# Side-chain swaps in a minibinder against a DUF4287 protein

The target was a bacterial DUF4287 domain-containing protein.

Target sequence: MSFQAYLNTIKSKTGKGPQDFRKQAEEKGLTQNGELKSSTKAGDIVKWLKDDYELGHGHAMAIYALLKGIKNEDSE

Starting binder: DKKMQKYLKKFKELLESLFNGEDPTAEQVEFFIEFYNQLSPEQREELDEQMDEFEEDKEDNPEVYKRMIKFLKKLIKSLA

Predicted structure:
């Protein structure tokens, strides 16, 4: 199953795409210049997404992967 | 079962990182995403509930960890 399909499921659940999450992470001070701050842990991202969007752990971890640069919109 | 042992080992490594408050490695993140993707929506809800309990009791003891491992064994068998 592709990472793109993962992102489609997340958009179906939240109405938000990769750029929305990048923008919000920056606004919340979790990233700076599009990169996760050294002070930001995976748990912080998971908690944010569970609190704001009720995302499950796997979907929240997928957004963490996106923000960390492990995956992107073109990942398979 | 070799598949069972492989999945449990990787999941144990992920849980130990989370329990110690450490960031997961890229390999651990990719494993979890792929594992989660193989689950049904109902199984995802069950895993989420179990992981929520694990996080709430992370200061707790081996009982929480043992309960999670028992649950994971059932889940992995269902993927056969």

All structures and outcomes here were predicted by computation, and none was tested experimentally.

## The second helix and the loop before it

The first design was p.Asn37Phe/p.Asp48His. Binder Asn37 had rested against target Met1 and Tyr6, while Asp48 touched Gly56 and hydrogen-bonded to His57. The pair was predicted to disfavor complex formation. Phe37 reached target Ser2, Phe3 and Tyr6, but His48 kept only Gly56, so the lost hydrogen bonds may have outweighed the aromatic packing.

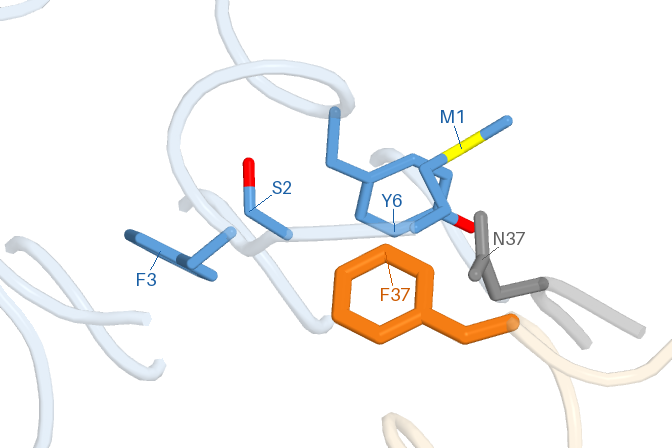
The p.Asn37Phe swap beside target Met1, Ser2, Phe3 and Tyr6, with the old side chain gray, the new one orange and target residues blue. In every panel, a dashed line is a polar contact in that particular model; some don't hold up in repeat predictions, and the text doesn't count them.

In p.Asp23Tyr/p.Ile33Ala, the original aspartate had touched target Lys41 and hydrogen-bonded to Ala42 and Tyr64, and the isoleucine had contacted Tyr6, Met61 and Ala62. With these swaps, modelled binding was far worse. The binder could not be placed reliably, perhaps because a polar anchor and a hydrophobic one disappeared together.

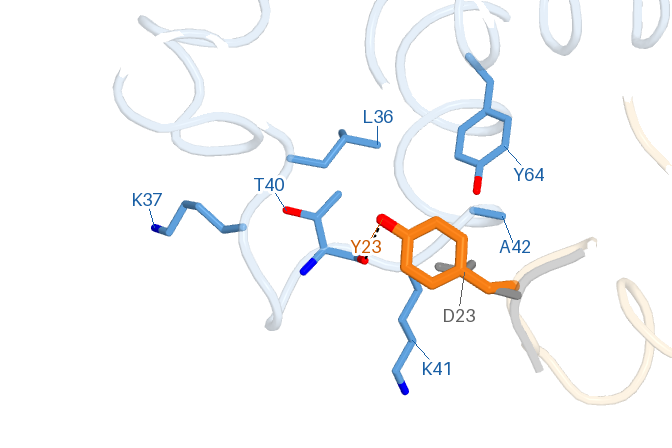
The p.Asp23Tyr swap near target Lys41, Ala42 and Tyr64.

Next came p.Pro24Leu/p.Asn37Gln, replacing a loop proline against target Ala42 and the asparagine beside Met1 and Tyr6. This variant was predicted to bind far better and became the baseline. Leu24 added target Met61, and Gln37 hydrogen-bonded to the backbone of Met1 and Ser2. Longer side chains probably brought both hydrophobic surface and backbone partners within reach, although their contributions were not separated.

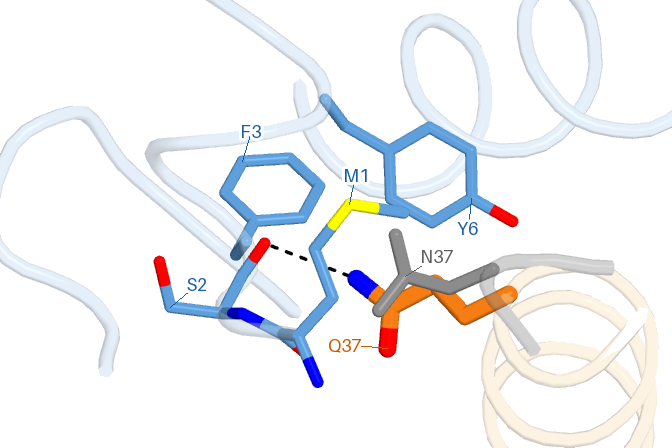
The p.Asn37Gln swap beside target Met1, Ser2, Phe3 and Tyr6.

The p.Glu34Asp/p.Lys58Arg design changed binder residues in the second and third helices, neither in lasting contact with the target. It made the modelled binder stickier, and both swaps joined the baseline. The new residues also stayed clear of the target. Binder Glu30 regained a contact with target Lys71, but any benefit was presumably indirect.

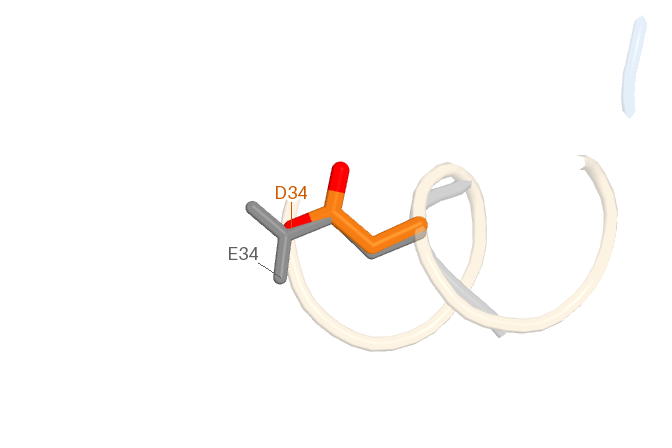
The p.Glu34Asp swap, with no target residue near enough to draw.

## The third helix and peripheral positions

In p.Leu8Phe/p.Asp48Glu, the first-helix leucine had lain off the interface, while the aspartate had touched target Gly56 and bonded to the His57 backbone. Of baseline and variant, the baseline was by far the better predicted binder. Glu48 added hydrogen bonds to target His57 and Gly58, but binder Phe32 lost Gly58 and Ile33 lost its bond to Tyr6. The longer acid may have displaced neighboring contacts.

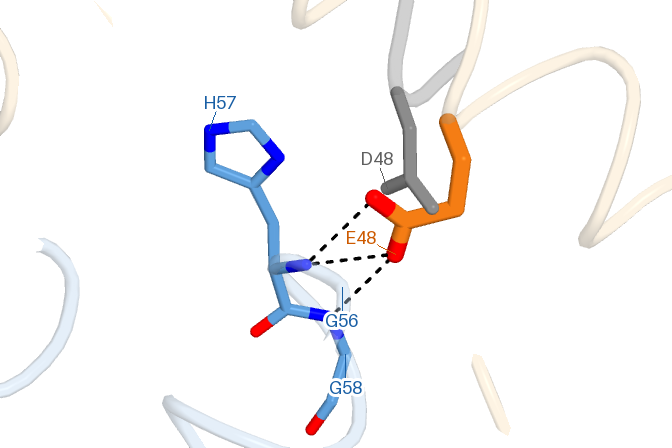
The p.Asp48Glu swap beside target Gly56, His57 and Gly58.

The p.Leu8Phe/p.Glu13Gln design altered two first-helix residues without persistent target contacts. In the model, it disfavored complex formation. Neither replacement engaged the target, so contacts left the decline unexplained.

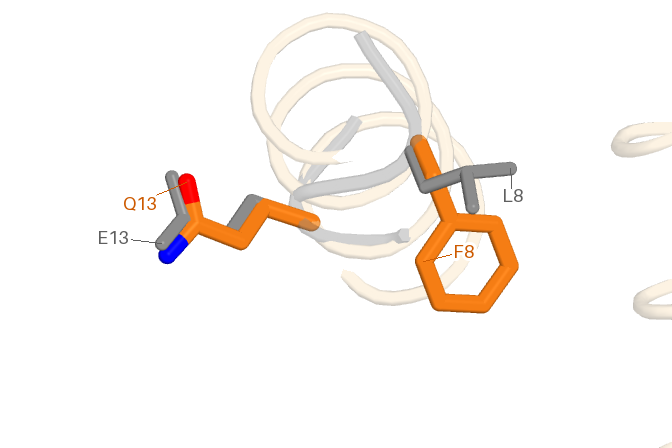
The p.Leu8Phe/p.Glu13Gln swaps, with no target residue near enough to draw.

In p.Tyr36Arg/p.Asp52Glu, the tyrosine had lain against target Tyr6 and Gly58, and the aspartate had formed a salt bridge with Lys50 and a hydrogen bond with His57. With both swaps, predicted binding was weaker. Arg36 kept the same neighbors, but Glu52 lost the salt bridge, and binder Leu18 and Phe19 left the target. Keeping the negative charge apparently did not preserve the geometry.

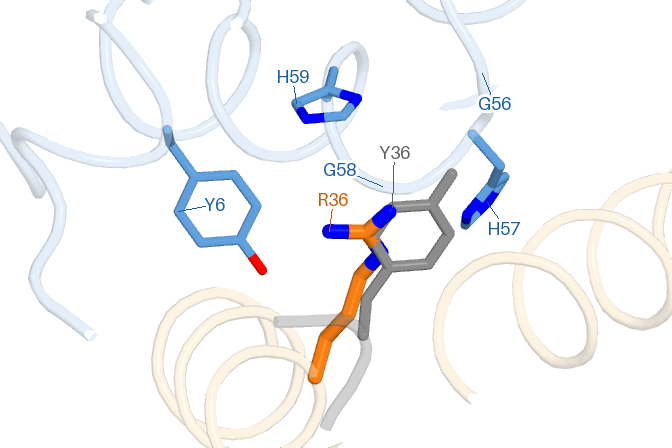
The p.Tyr36Arg swap near target Tyr6, Gly58 and His59.

The p.Gln38Val/p.Asp52Leu design replaced a glutamine that grazed target Met1 and the aspartate paired with Lys50 and His57. This variant was expected to bind far worse. Val38 made no lasting contact, and Leu52 merely leaned on target Lys50. A hydrocarbon side chain can form neither a salt bridge nor a hydrogen bond, which probably contributed.

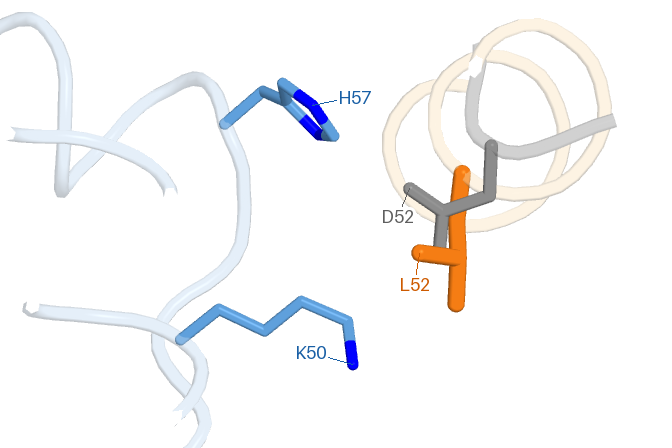
The p.Asp52Leu swap beside target Lys50 and His57.

## The surface around target Met61

In p.Asp23Gly/p.Val29Ala, the aspartate had formed a salt bridge with target Lys41, and the valine had nestled among Met61, Tyr64, Ala65 and Ile70. The swaps left the modelled binder much less sticky. Gly23 only brushed the target, and Ala29 retained just Tyr64. Shrinking both residues likely cost a charge pair and underfilled a hydrophobic patch.

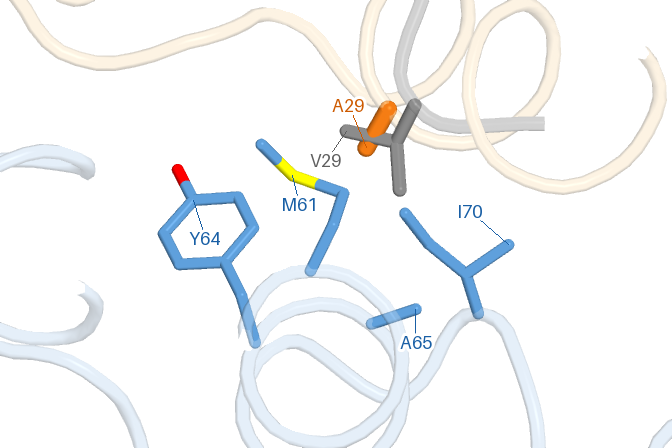
The p.Val29Ala swap among target Met61, Tyr64, Ala65 and Ile70.

The p.Phe32Lys/p.Asp52Glu design changed the ring covering target His57, Gly58 and Met61, together with the aspartate bonded to Lys50 and His57. Between this variant and the baseline, the prediction strongly preferred the baseline. Lys32 hydrogen-bonded to target His57 but lost Gly58, while Glu52 kept only the salt bridge. Binder Leu18 and Phe19 again disengaged. A flexible, charged chain was probably a poor substitute for the flat ring.

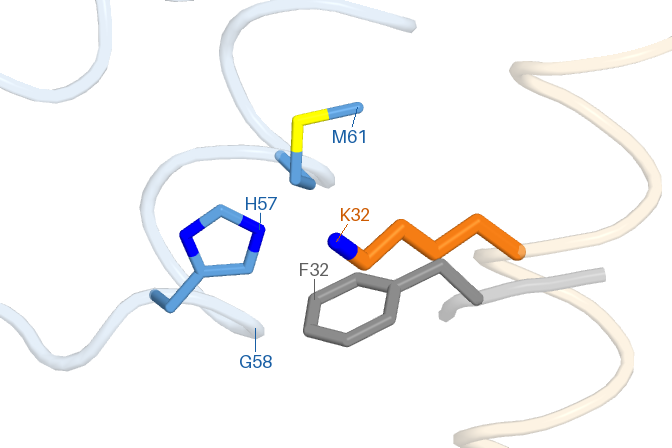
The p.Phe32Lys swap beside target His57, Gly58 and Met61.

In p.Leu18His/p.Ile33Val, the first-helix leucine had touched target Ala42 and Met61, and the isoleucine had contacted Phe3, Tyr6 and Met61. The combination was computed to disfavor binding. His18 lost target Met61 and Val33 lost Tyr6, while binder Leu24 and Val29 also slipped off Met61. New polar bonds elsewhere apparently could not offset the thinner hydrophobic packing.

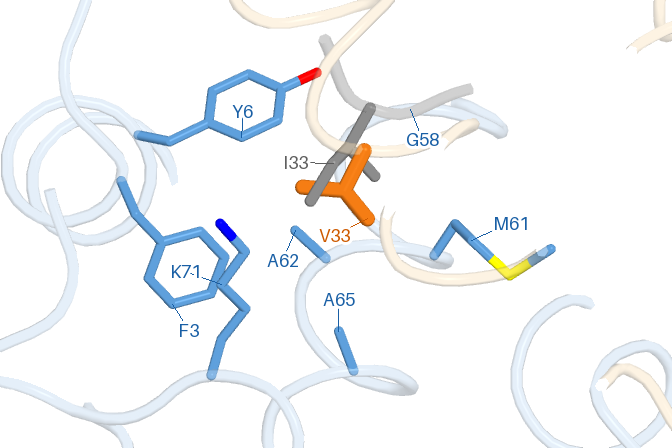
The p.Ile33Val swap near target Phe3, Tyr6 and Met61.

The p.Leu24Ile/p.Glu30Gln design replaced the loop leucine on target Ala42 and Met61 and a glutamate against Ile70 and Lys71. With these in place, the binder was predicted to bind worse. Ile24 kept both partners and added target Tyr64, whereas Gln30 scarcely reached its neighbors. Losing a negative charge near the lysine may have mattered.

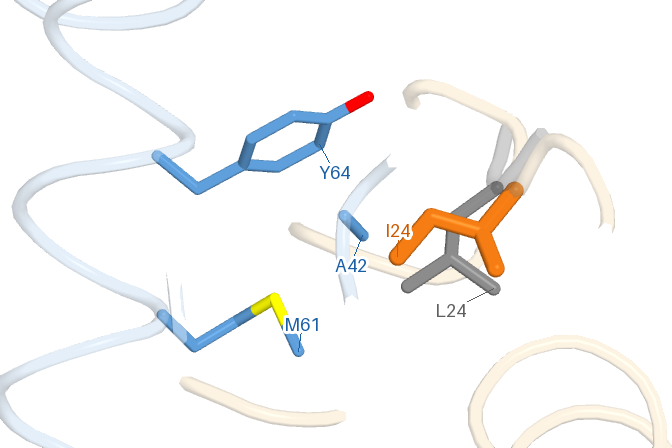
The p.Leu24Ile swap beside target Ala42, Met61 and Tyr64.

In p.Leu18Asn/p.Asp52Leu, the original residues had touched target Ala42 and Met61, and Lys50 and His57, respectively. The variant bound far worse in the model. Asn18 made no sustained contact, and Leu52 again only rested on target Lys50. The likely problem was mismatched chemistry, with a polar group at a hydrophobic site and a hydrophobic group at a charged one.

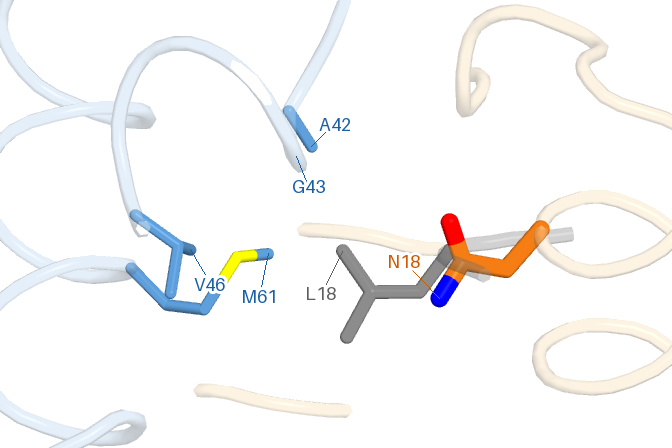
The p.Leu18Asn swap near target Ala42, Val46 and Met61.

The p.Leu18Met/p.Leu24Ile design exchanged two leucines that each spanned target Ala42 and Met61. It made the binder much less sticky by prediction. Met18 kept only target Met61, Ile24 touched Ala42 and Tyr64, and binder Phe19 lost His57. Both replacements were hydrophobic, suggesting that shape mattered too.

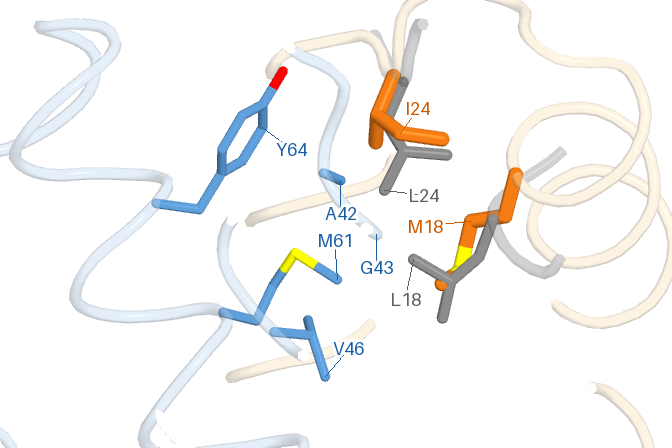
The p.Leu18Met/p.Leu24Ile swaps near target Ala42, Met61 and Tyr64.

## Contacts from the target's N-terminus to His57

In p.Tyr36Asn/p.Gln37Tyr, the tyrosine had covered target Tyr6 and Gly58, while the glutamine had touched Met1 and Tyr6 and bonded to the Ser2 backbone. The baseline was the better predicted binder of the two. Tyr37 spread across the target's N-terminus and bonded to the Phe3 backbone, but Asn36 hardly reached either former partner. The new ring probably did not compensate for the one removed.

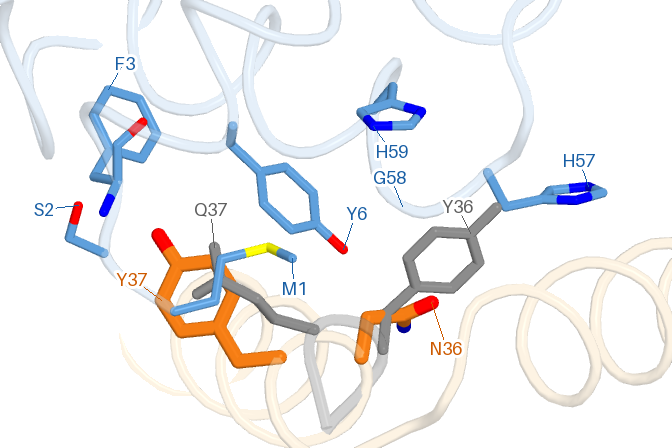
The p.Tyr36Asn/p.Gln37Tyr swaps near target Met1, Phe3, Tyr6 and Gly58.

The p.Leu18Val/p.Gln38Ser design shortened the leucine on target Ala42 and Met61 and the glutamine skimming Met1. It was predicted to disfavor complex formation strongly. Neither replacement held a target contact, and binder Phe19 lost His57. Valine was likely too short to bridge the gap that leucine had filled.

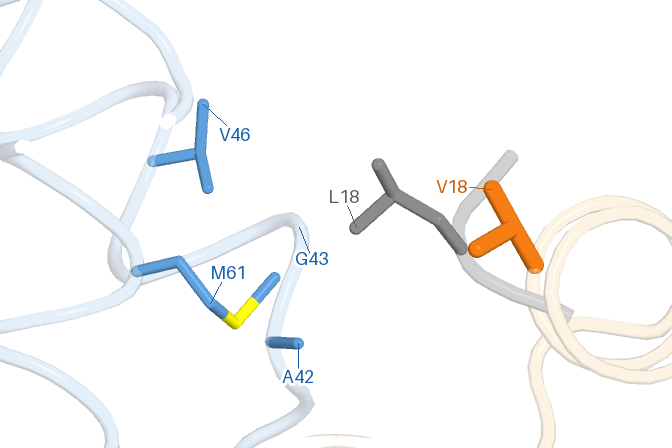
The p.Leu18Val swap near target Ala42, Val46 and Met61.

In p.Phe32Tyr/p.Met51Arg, the phenylalanine had covered target His57, Gly58 and Met61, and the methionine had adjoined His57. With both swaps, computed binding was far weaker. Tyr32 retained only target Met61, Arg51 stayed on His57, and binder Leu18 and Phe19 lost their contacts. The added hydroxyl or positive charge may have disturbed a snug, largely nonpolar fit.

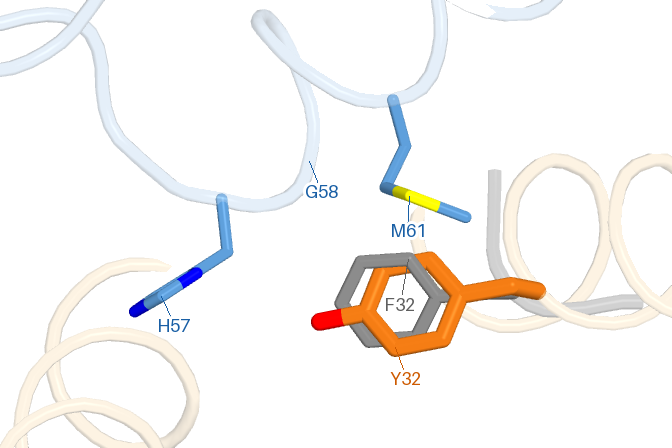
The p.Phe32Tyr swap beside target His57, Gly58 and Met61.

## What the predictions favor

The best design was p.Pro24Leu/p.Glu34Asp/p.Asn37Gln/p.Lys58Arg, which had a confidently modelled interface and was predicted to bind far better than the starting binder.

Final binder: DKKMQKYLKKFKELLESLFNGEDLTAEQVEFFIDFYQQLSPEQREELDEQMDEFEEDREDNPEVYKRMIKFLKKLIKSLA

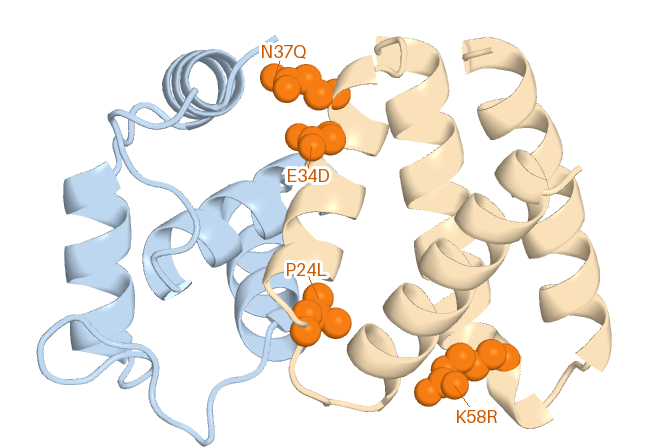
The final complex, with the target pale blue, the binder pale orange and side chains differing from the start as orange spheres.

Because swaps came in pairs, preferences at single positions remained inferences. The predictions favored a closely fitted hydrophobic center around target Met61, supplied by binder Leu18, Leu24, Val29, Phe32 and Ile33. Binder Phe19 and Met51 flanked target His57, and the Tyr36 ring covered target Tyr6 and Gly58.

At the edges, they favored short acids, with binder Asp23 facing target Lys41, Asp48 facing His57, and Asp52 facing Lys50 and His57. Binder Glu30 beside target Lys71 and the Gln37 amide reaching the target's N-terminal backbone completed the rim.

The predictions argued against shrinking the central side chains or making them polar, against removing or lengthening the aspartates, and against assuming that similar residues or extra hydrogen bonds would preserve the fit.